The target was a DUF4352 domain-containing protein from Brumimicrobium.

Target sequence: MNKLLTLSIMILFSLGLNAQQPVISDTDGKLQYEAIVKDKKDKKNDVFFKFYEVKVKNISNETVTFTPVLNYINNNGQAVNSSNHDGVKPITLAPGESIGGHQENTPGLYLFKEFMVGNSGKKASDASNSLKSITINY

Starting nanobody (VHH), numbered sequentially along the chain: QVQLVESGGGLVQPGGSLRLSCAASGFTISYYFMTWVRQAPGKGPEWIAVIFPDGTTGRTDSTKGRFTISRDNAKNTLYLQMTSLKPEDTALYYCAKETSFYSDESYRGPGTQVTVSS

Structure prediction before any mutation:
């Protein structure tokens, strides 16, 4: 009994460590939101980079209109946010609806993070952004 | 339909300057990660500079201090200001738009030729 339980706990913990972990996972009681680091490899231009993907789910029983605000440290070391980025606008989700993941080019739901080493063995540059928090504006 | 058209290249003497333009249509450039890339004959592509949606820029060490990326959002146009040009800068210069974070596709134009020669 105890040896099988111990093995099961270690297996579950190991599987959890191998799962992609969000760098932000939070809720305000209406929305559940998370940021996950993803890789992008542009082989055509030899540009390999990481970005933050933001997903939002309406966990309430009512339609919610909101604007996500990404608070980050930019390439110049300044604390800034996404509220003044072109194209950022309110998003409306029905009860249980989610956005992100497969959403292409939705301003406010992604942020460039950093370059990776490409096929040349070098990074494209040291440019980076560091996501610190997500704020939801109603 | 995404379209990118580069212009402003030409023949220039060493030490000269050029400003390259990239006119974009079918999308808003300020929503995307936009880059300049060059390719010399028989060489692989070389990334030059990037501008992020927030307007922050980055550039490769080899062009630091000589090449400056910028954009005019009202004209939907990307720029590369090139100064102190050297023969090793001779290449076909492209602008590139990231299309999706979930695919390896990207768009670029036909390019504009820069030739630095006496």
């Amino acid at each position: 009994m105890n040896k099988l339980l111990t093995l099961s706990i270690m297996i579950l913990f190991s599987l959890g460590l191998n799962a992609q972990q969000p760098v932000i996972s939070d809720t305000d009681g209406k929305l559940q939101y998370e940021a996950i680091v993803k890789d992008k490899k542009d082989k055509k231009n030899d540009v390999f980079f990481k970005f933050y993907e933001v997903k939002v789910k309406n966990i309430s029983n009512e339609t919610v209109t909101f604007t996500p605000v990404l608070n980050y440290i930019n390439n110049n070391g300044q604390a800034v946010n996404s509220s003044n980025h072109d194209g950022v606008k309110p998003i409306t989700l029905a009860p249980g609806e989610s956005i992100g993941g497969h959403q292409e080019n939705t301003p406010g739901l992604y942020l460039f993070k950093e370059f990776m080493v490409g096929n040349s063995g070098k990074k494209a540059s040291d440019a980076s952004n560091s996501l610190k928090s997500i704020t939801i504006n109603y | 339909q995404v379209q990118l058209v580069e212009s402003g290249g030409g023949l220039v003497q060493p030490g000269g300057s050029l400003r390259l333009s990239c006119a974009a249509s079918g999308f808003t450039i300020s929503y995307y990660f936009m880059t300049w890339v060059r390719q010399a004959p028989g060489k692989g592509p070389e990334w030059i500079a990037v501008i992020f949606p927030d307007g922050t820029t980055g550039r490769t060490d080899s062009t630091k201090g000589r090449f400056t990326i910028s954009r005019d959002n009202a004209k939907n146009t990307l720029y590369l200001q090139m100064t102190s040009l050297k023969p090793e800068d001779t290449a076909l210069y492209y602008c590139a738009k990231e299309t999706s974070f979930y695919s390896d596709e990207s768009y670029r134009g036909p390019g504009t030729q820069v030739t630095v020669s006496s």

All structures were computed, and every binding outcome was a prediction from a modeled interface, not a measurement.

The first variant carried S106L in the binder's CDR3, where serine had hydrogen-bonded to target D42 and N45. The predicted effect was strongly negative. The variant could not be placed reliably on the target. Leucine's side chain cannot form those bonds and was probably too bulky for this polar site.

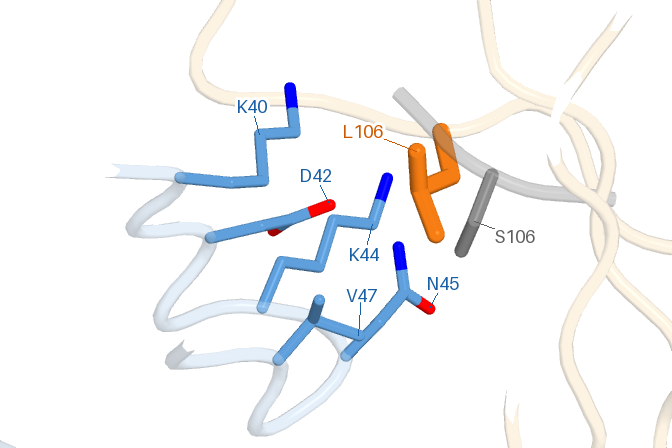
S106L, with the old side chain in gray, the new one in orange and target residues, including D42 and N45, in blue. Only one of the repeated predictions is pictured each time, with dashes for its possible hydrogen bonds; the text counts only contacts that most of the models share.

S103R changed a CDR3 serine whose backbone hydrogen-bonded to target K40. It was predicted to be damaging relative to the starting design. Arginine kept the backbone bond, so the contacts did not explain the result, although a positive charge near K40 may have been unfavorable.

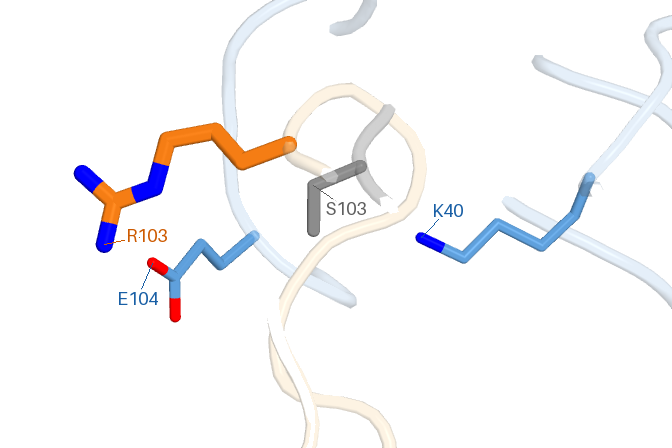
S103R beside target K40 and E104.

Binder E105, also in CDR3, had no persistent contact with the target before the mutation E105G. The predicted effect was negative, and no dependable binding mode emerged. Glycine may have loosened the loop that positioned neighboring interface residues.

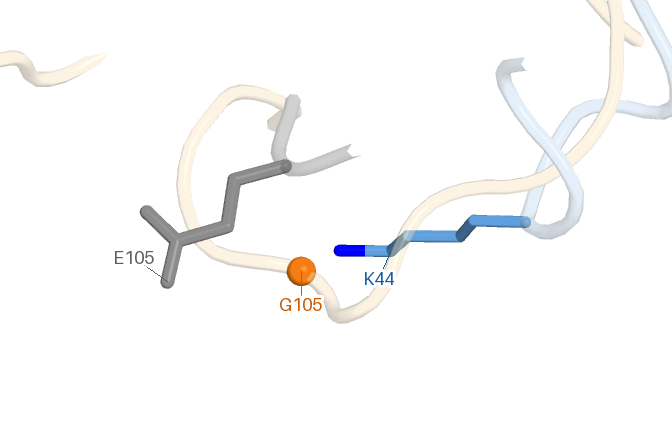
E105G overlaid on the earlier design's pose, with target K44.

E98K reversed the charge of a CDR3 glutamate that formed a salt bridge with target K40 while lying near the like-charged D42. This variant was predicted to be severely damaging. Its position on the target was uncertain. Replacing attraction to K40 with repulsion probably outweighed any benefit near D42.

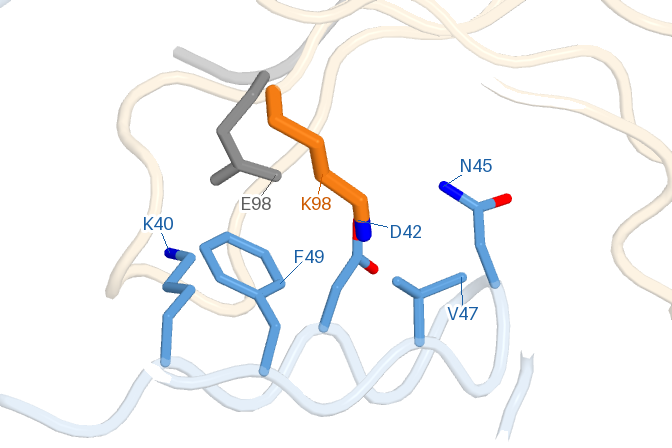
E98K overlaid on the earlier design's pose, near target K40, D42 and N45.

In CDR1, S30R replaced a serine that rested against target D86 and hydrogen-bonded to it. The mutation had a negative predicted effect. Arginine did form a salt bridge with D86, but immobilizing and desolvating a long side chain may have cost more than the bridge returned.

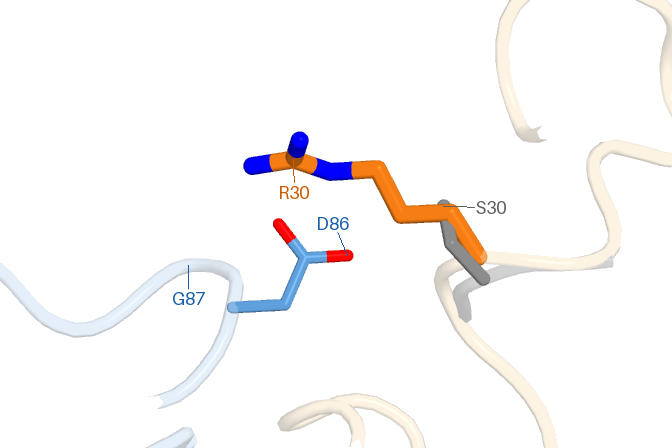
S30R with target D86 and G87, the old binder overlaid on the new pose.

Y102E altered a CDR3 tyrosine that lay against target G101 and H102 and hydrogen-bonded to E53 and the G101 backbone. It was predicted to be damaging. Glutamate made only a hydrogen bond to target H102, and binder F101 lost its packing against target F49. Losing the tyrosine's contacts and bringing an acid near E53 could both have contributed.

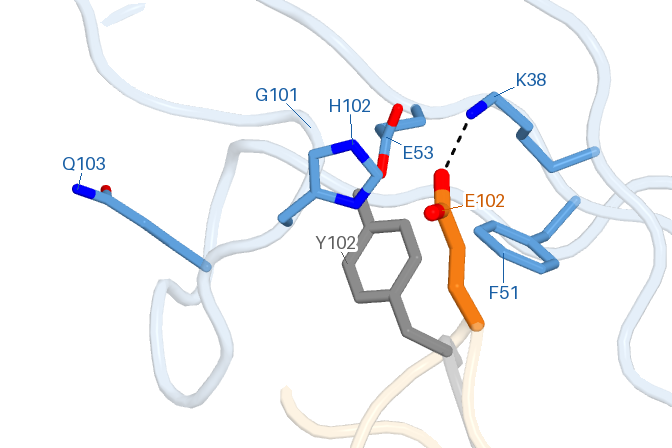
Y102E among target E53, G101 and H102.

E98Q substituted a neutral amide for the binder glutamate that paired with target K40 near D42. The predicted effect was negative, though less so than for lysine. No reliable complex was obtained. Because glutamine nearly preserves glutamate's shape, the negative charge itself appeared to matter.

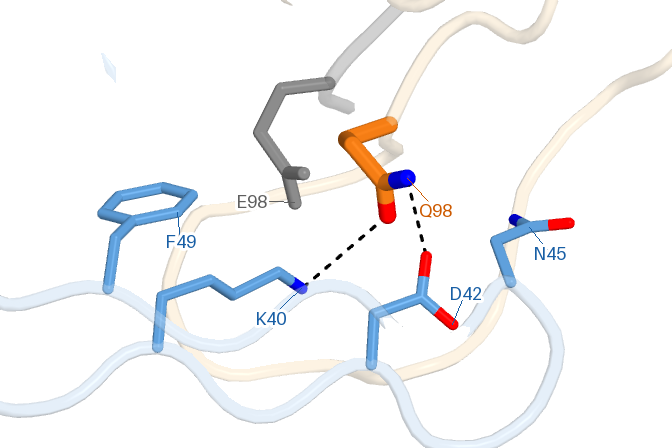
E98Q with target K40, D42, N45 and F49.

S106M put a flexible methionine in place of the binder serine bonded to target D42 and N45. The change was predicted to be damaging, and the binding geometry was left unresolved. As with leucine, a larger nonpolar group probably could not stand in for the small hydroxyl.

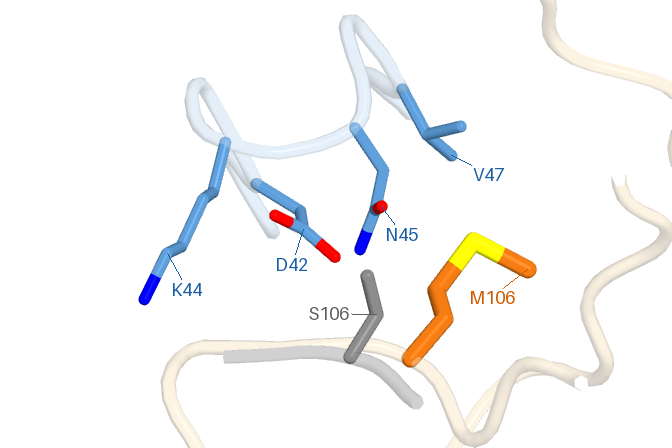
S106M beside target D42, K44, N45 and V47.

The CDR1 mutation F33K replaced a ring nestled against target V47, F49 and F112. Its predicted effect was strongly negative. The model gave no trustworthy placement, plausibly because lysine removed aromatic packing and brought a charge onto a hydrophobic patch.

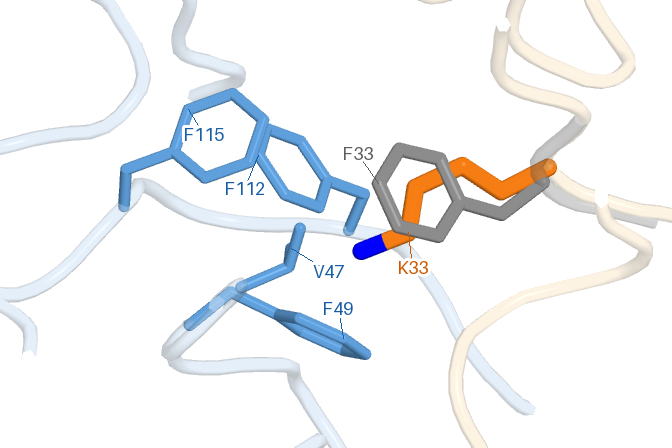
F33K overlaid on the earlier design's pose, facing target V47, F49 and F112.

With S106H, a polar ring replaced the binder serine that hydrogen-bonded to target D42 and N45. Histidine was predicted to be damaging, and the complex remained poorly defined. Together with leucine and methionine, it suggested that this position needed small size as well as hydrogen-bonding ability.

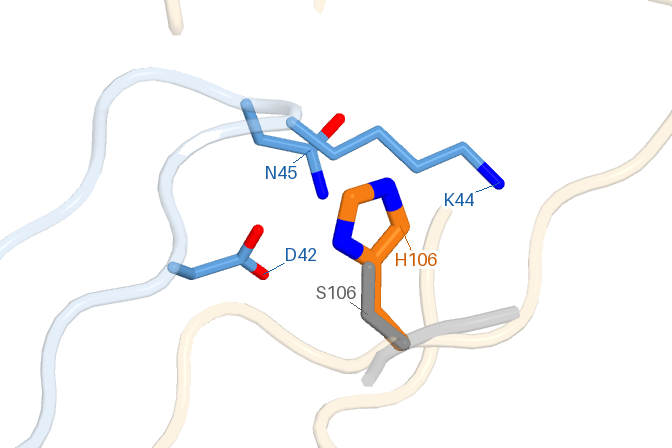
S106H overlaid on the earlier design's pose, with target D42, K44 and N45.

D54E lengthened a CDR2 acid that hydrogen-bonded to target Y72 and lay against H85. The predicted effect was positive, and this variant replaced the starting sequence as the best design so far. The binder shifted: E54 gave up Y72, kept H85, packed against L111 and hydrogen-bonded to N129. Binder F52 gained contact with target F115, and binder T56 with target F112 and N129, while binder S106 lost its bond to target D42. The extra methylene probably allowed CDR2 to settle more fully against the target.

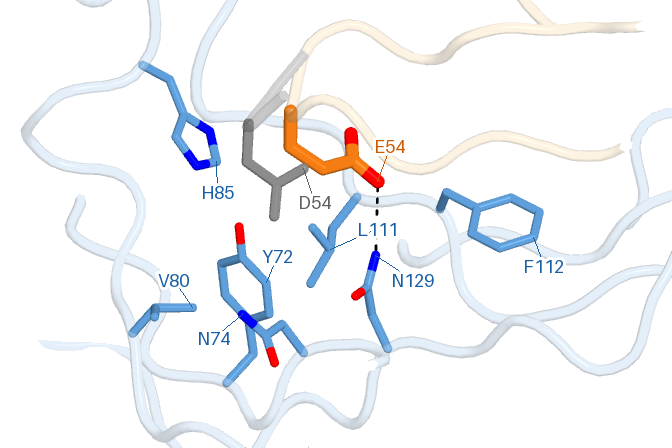
D54E among target Y72, H85, L111 and N129.

On the D54E background, T56S removed a methyl group from the CDR2 threonine that packed against target F112 and hydrogen-bonded to N129. It was predicted to be damaging. Serine only grazed both residues; binder S30 also lost its hydrogen bond to target D86, and binder F52 its contact with target F115. The methyl group likely supplied packing and oriented the hydroxyl.

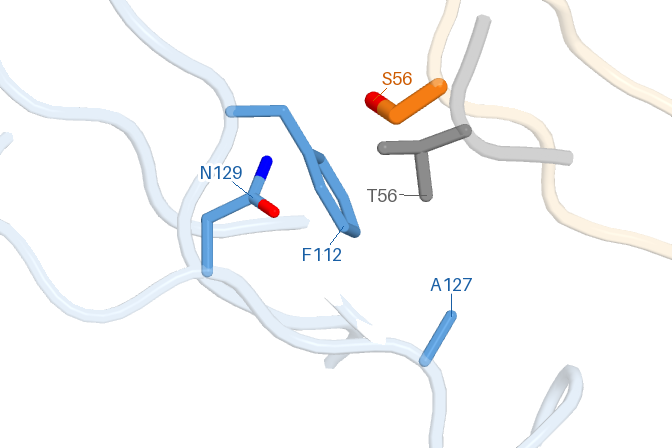
T56S with target F112, A127 and N129.

F33Y added a hydroxyl to the CDR1 ring, which touched target K40 and F49 in the best design so far. The mutation was predicted to be advantageous and was carried forward with D54E. Tyrosine retained those contacts and added packing and a hydrogen bond to target D42. Binder T99 gained hydrogen bonds to target D42 and N45, plus a backbone bond to K40. This polar network apparently outweighed the loss of binder F101's packing against target F49 and Y110, and of binder Y102's bond to target E53.

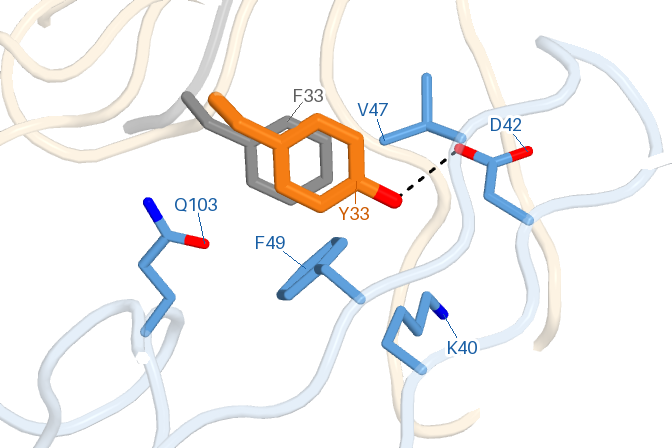
F33Y near target K40, D42 and F49.

Y102N was made in the D54E+F33Y design, where this CDR3 tyrosine leaned against target H102. The substitution was predicted to be tolerated, with essentially no change, and was not retained. Asparagine made only glancing contact with H102. The ring seemed to contribute little once its hydrogen bonds had gone, and asparagine avoided the charge that glutamate had introduced earlier.

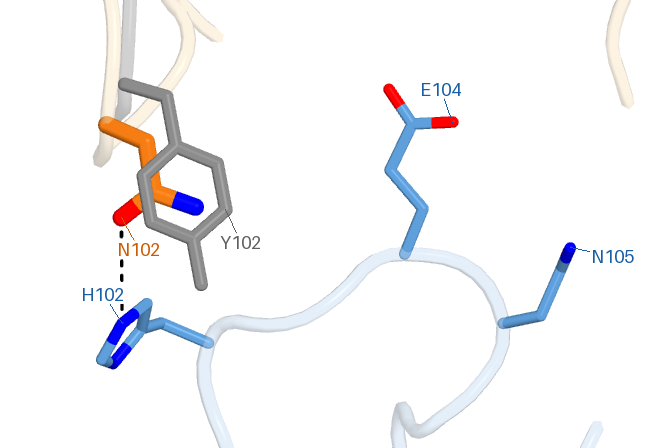
Y102N beside target H102, E104 and N105.

F52M exchanged the CDR2 phenylalanine lying against target F49, F112 and F115 for methionine. The predicted effect was neutral, leaving the best design so far unchanged. Methionine reached the same residues, suggesting that hydrophobic bulk mattered more than aromaticity. Binder Y31, Y33 and T99 gained interactions with target N105, V47 and D42, respectively, while binder E54 lost contact with target L111.

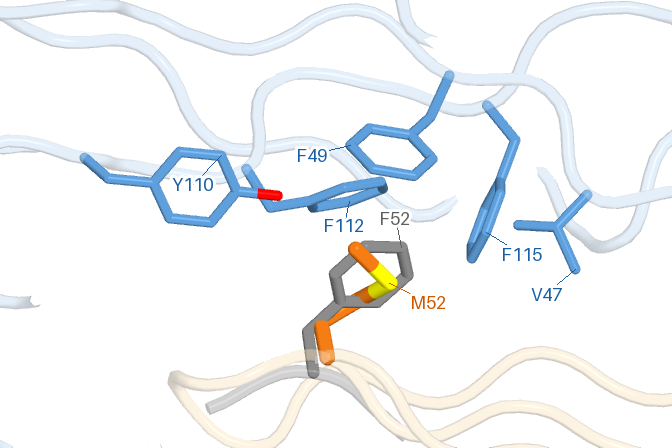
F52M facing target F49, F112 and F115.

The best design overall was D54E+F33Y. Its interface was modeled with confidence, and the predicted effect relative to the start was strongly positive.

Final sequence: QVQLVESGGGLVQPGGSLRLSCAASGFTISYYYMTWVRQAPGKGPEWIAVIFPEGTTGRTDSTKGRFTISRDNAKNTLYLQMTSLKPEDTALYYCAKETSFYSDESYRGPGTQVTVSS

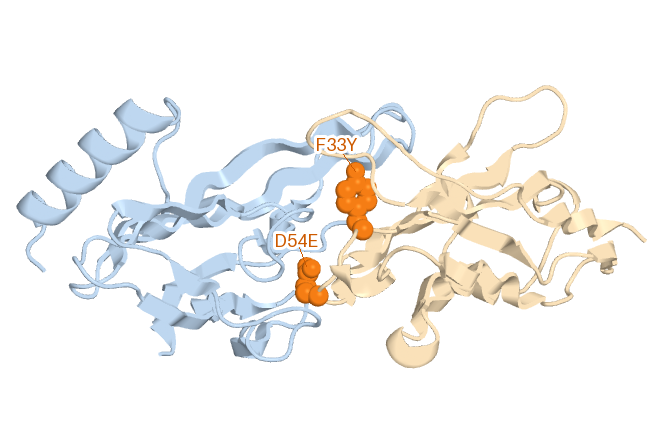
The final complex, with the target in pale blue, the binder in pale orange and the side chains of binder Y33 and E54 as orange spheres.

Overall, the predictions favored a binder that covered the target's aromatic patch at F49, F112 and F115 and hydrogen-bonded around its edge. Binder position 52 accepted either phenylalanine or methionine on that patch. Position 33 did best with tyrosine, which combined packing against target F49 with a bond to D42. In CDR2, glutamate at 54 and threonine at 56 were preferred to their smaller counterparts, both reaching target N129. Serine at binder position 30 suited target D86 better than arginine did. Binder Y31, W47 and T99 through F101 also carried the final interface but were never varied, whereas position 102 tolerated a neutral amide in the final background.

The predictions disfavored lysine at binder position 33, glutamate at 102, arginine at 103 and glycine at 105. They also supported keeping an acid at 98 and a small serine at 106, although these were tested only in the starting design and neither retained a steady target contact in the final model.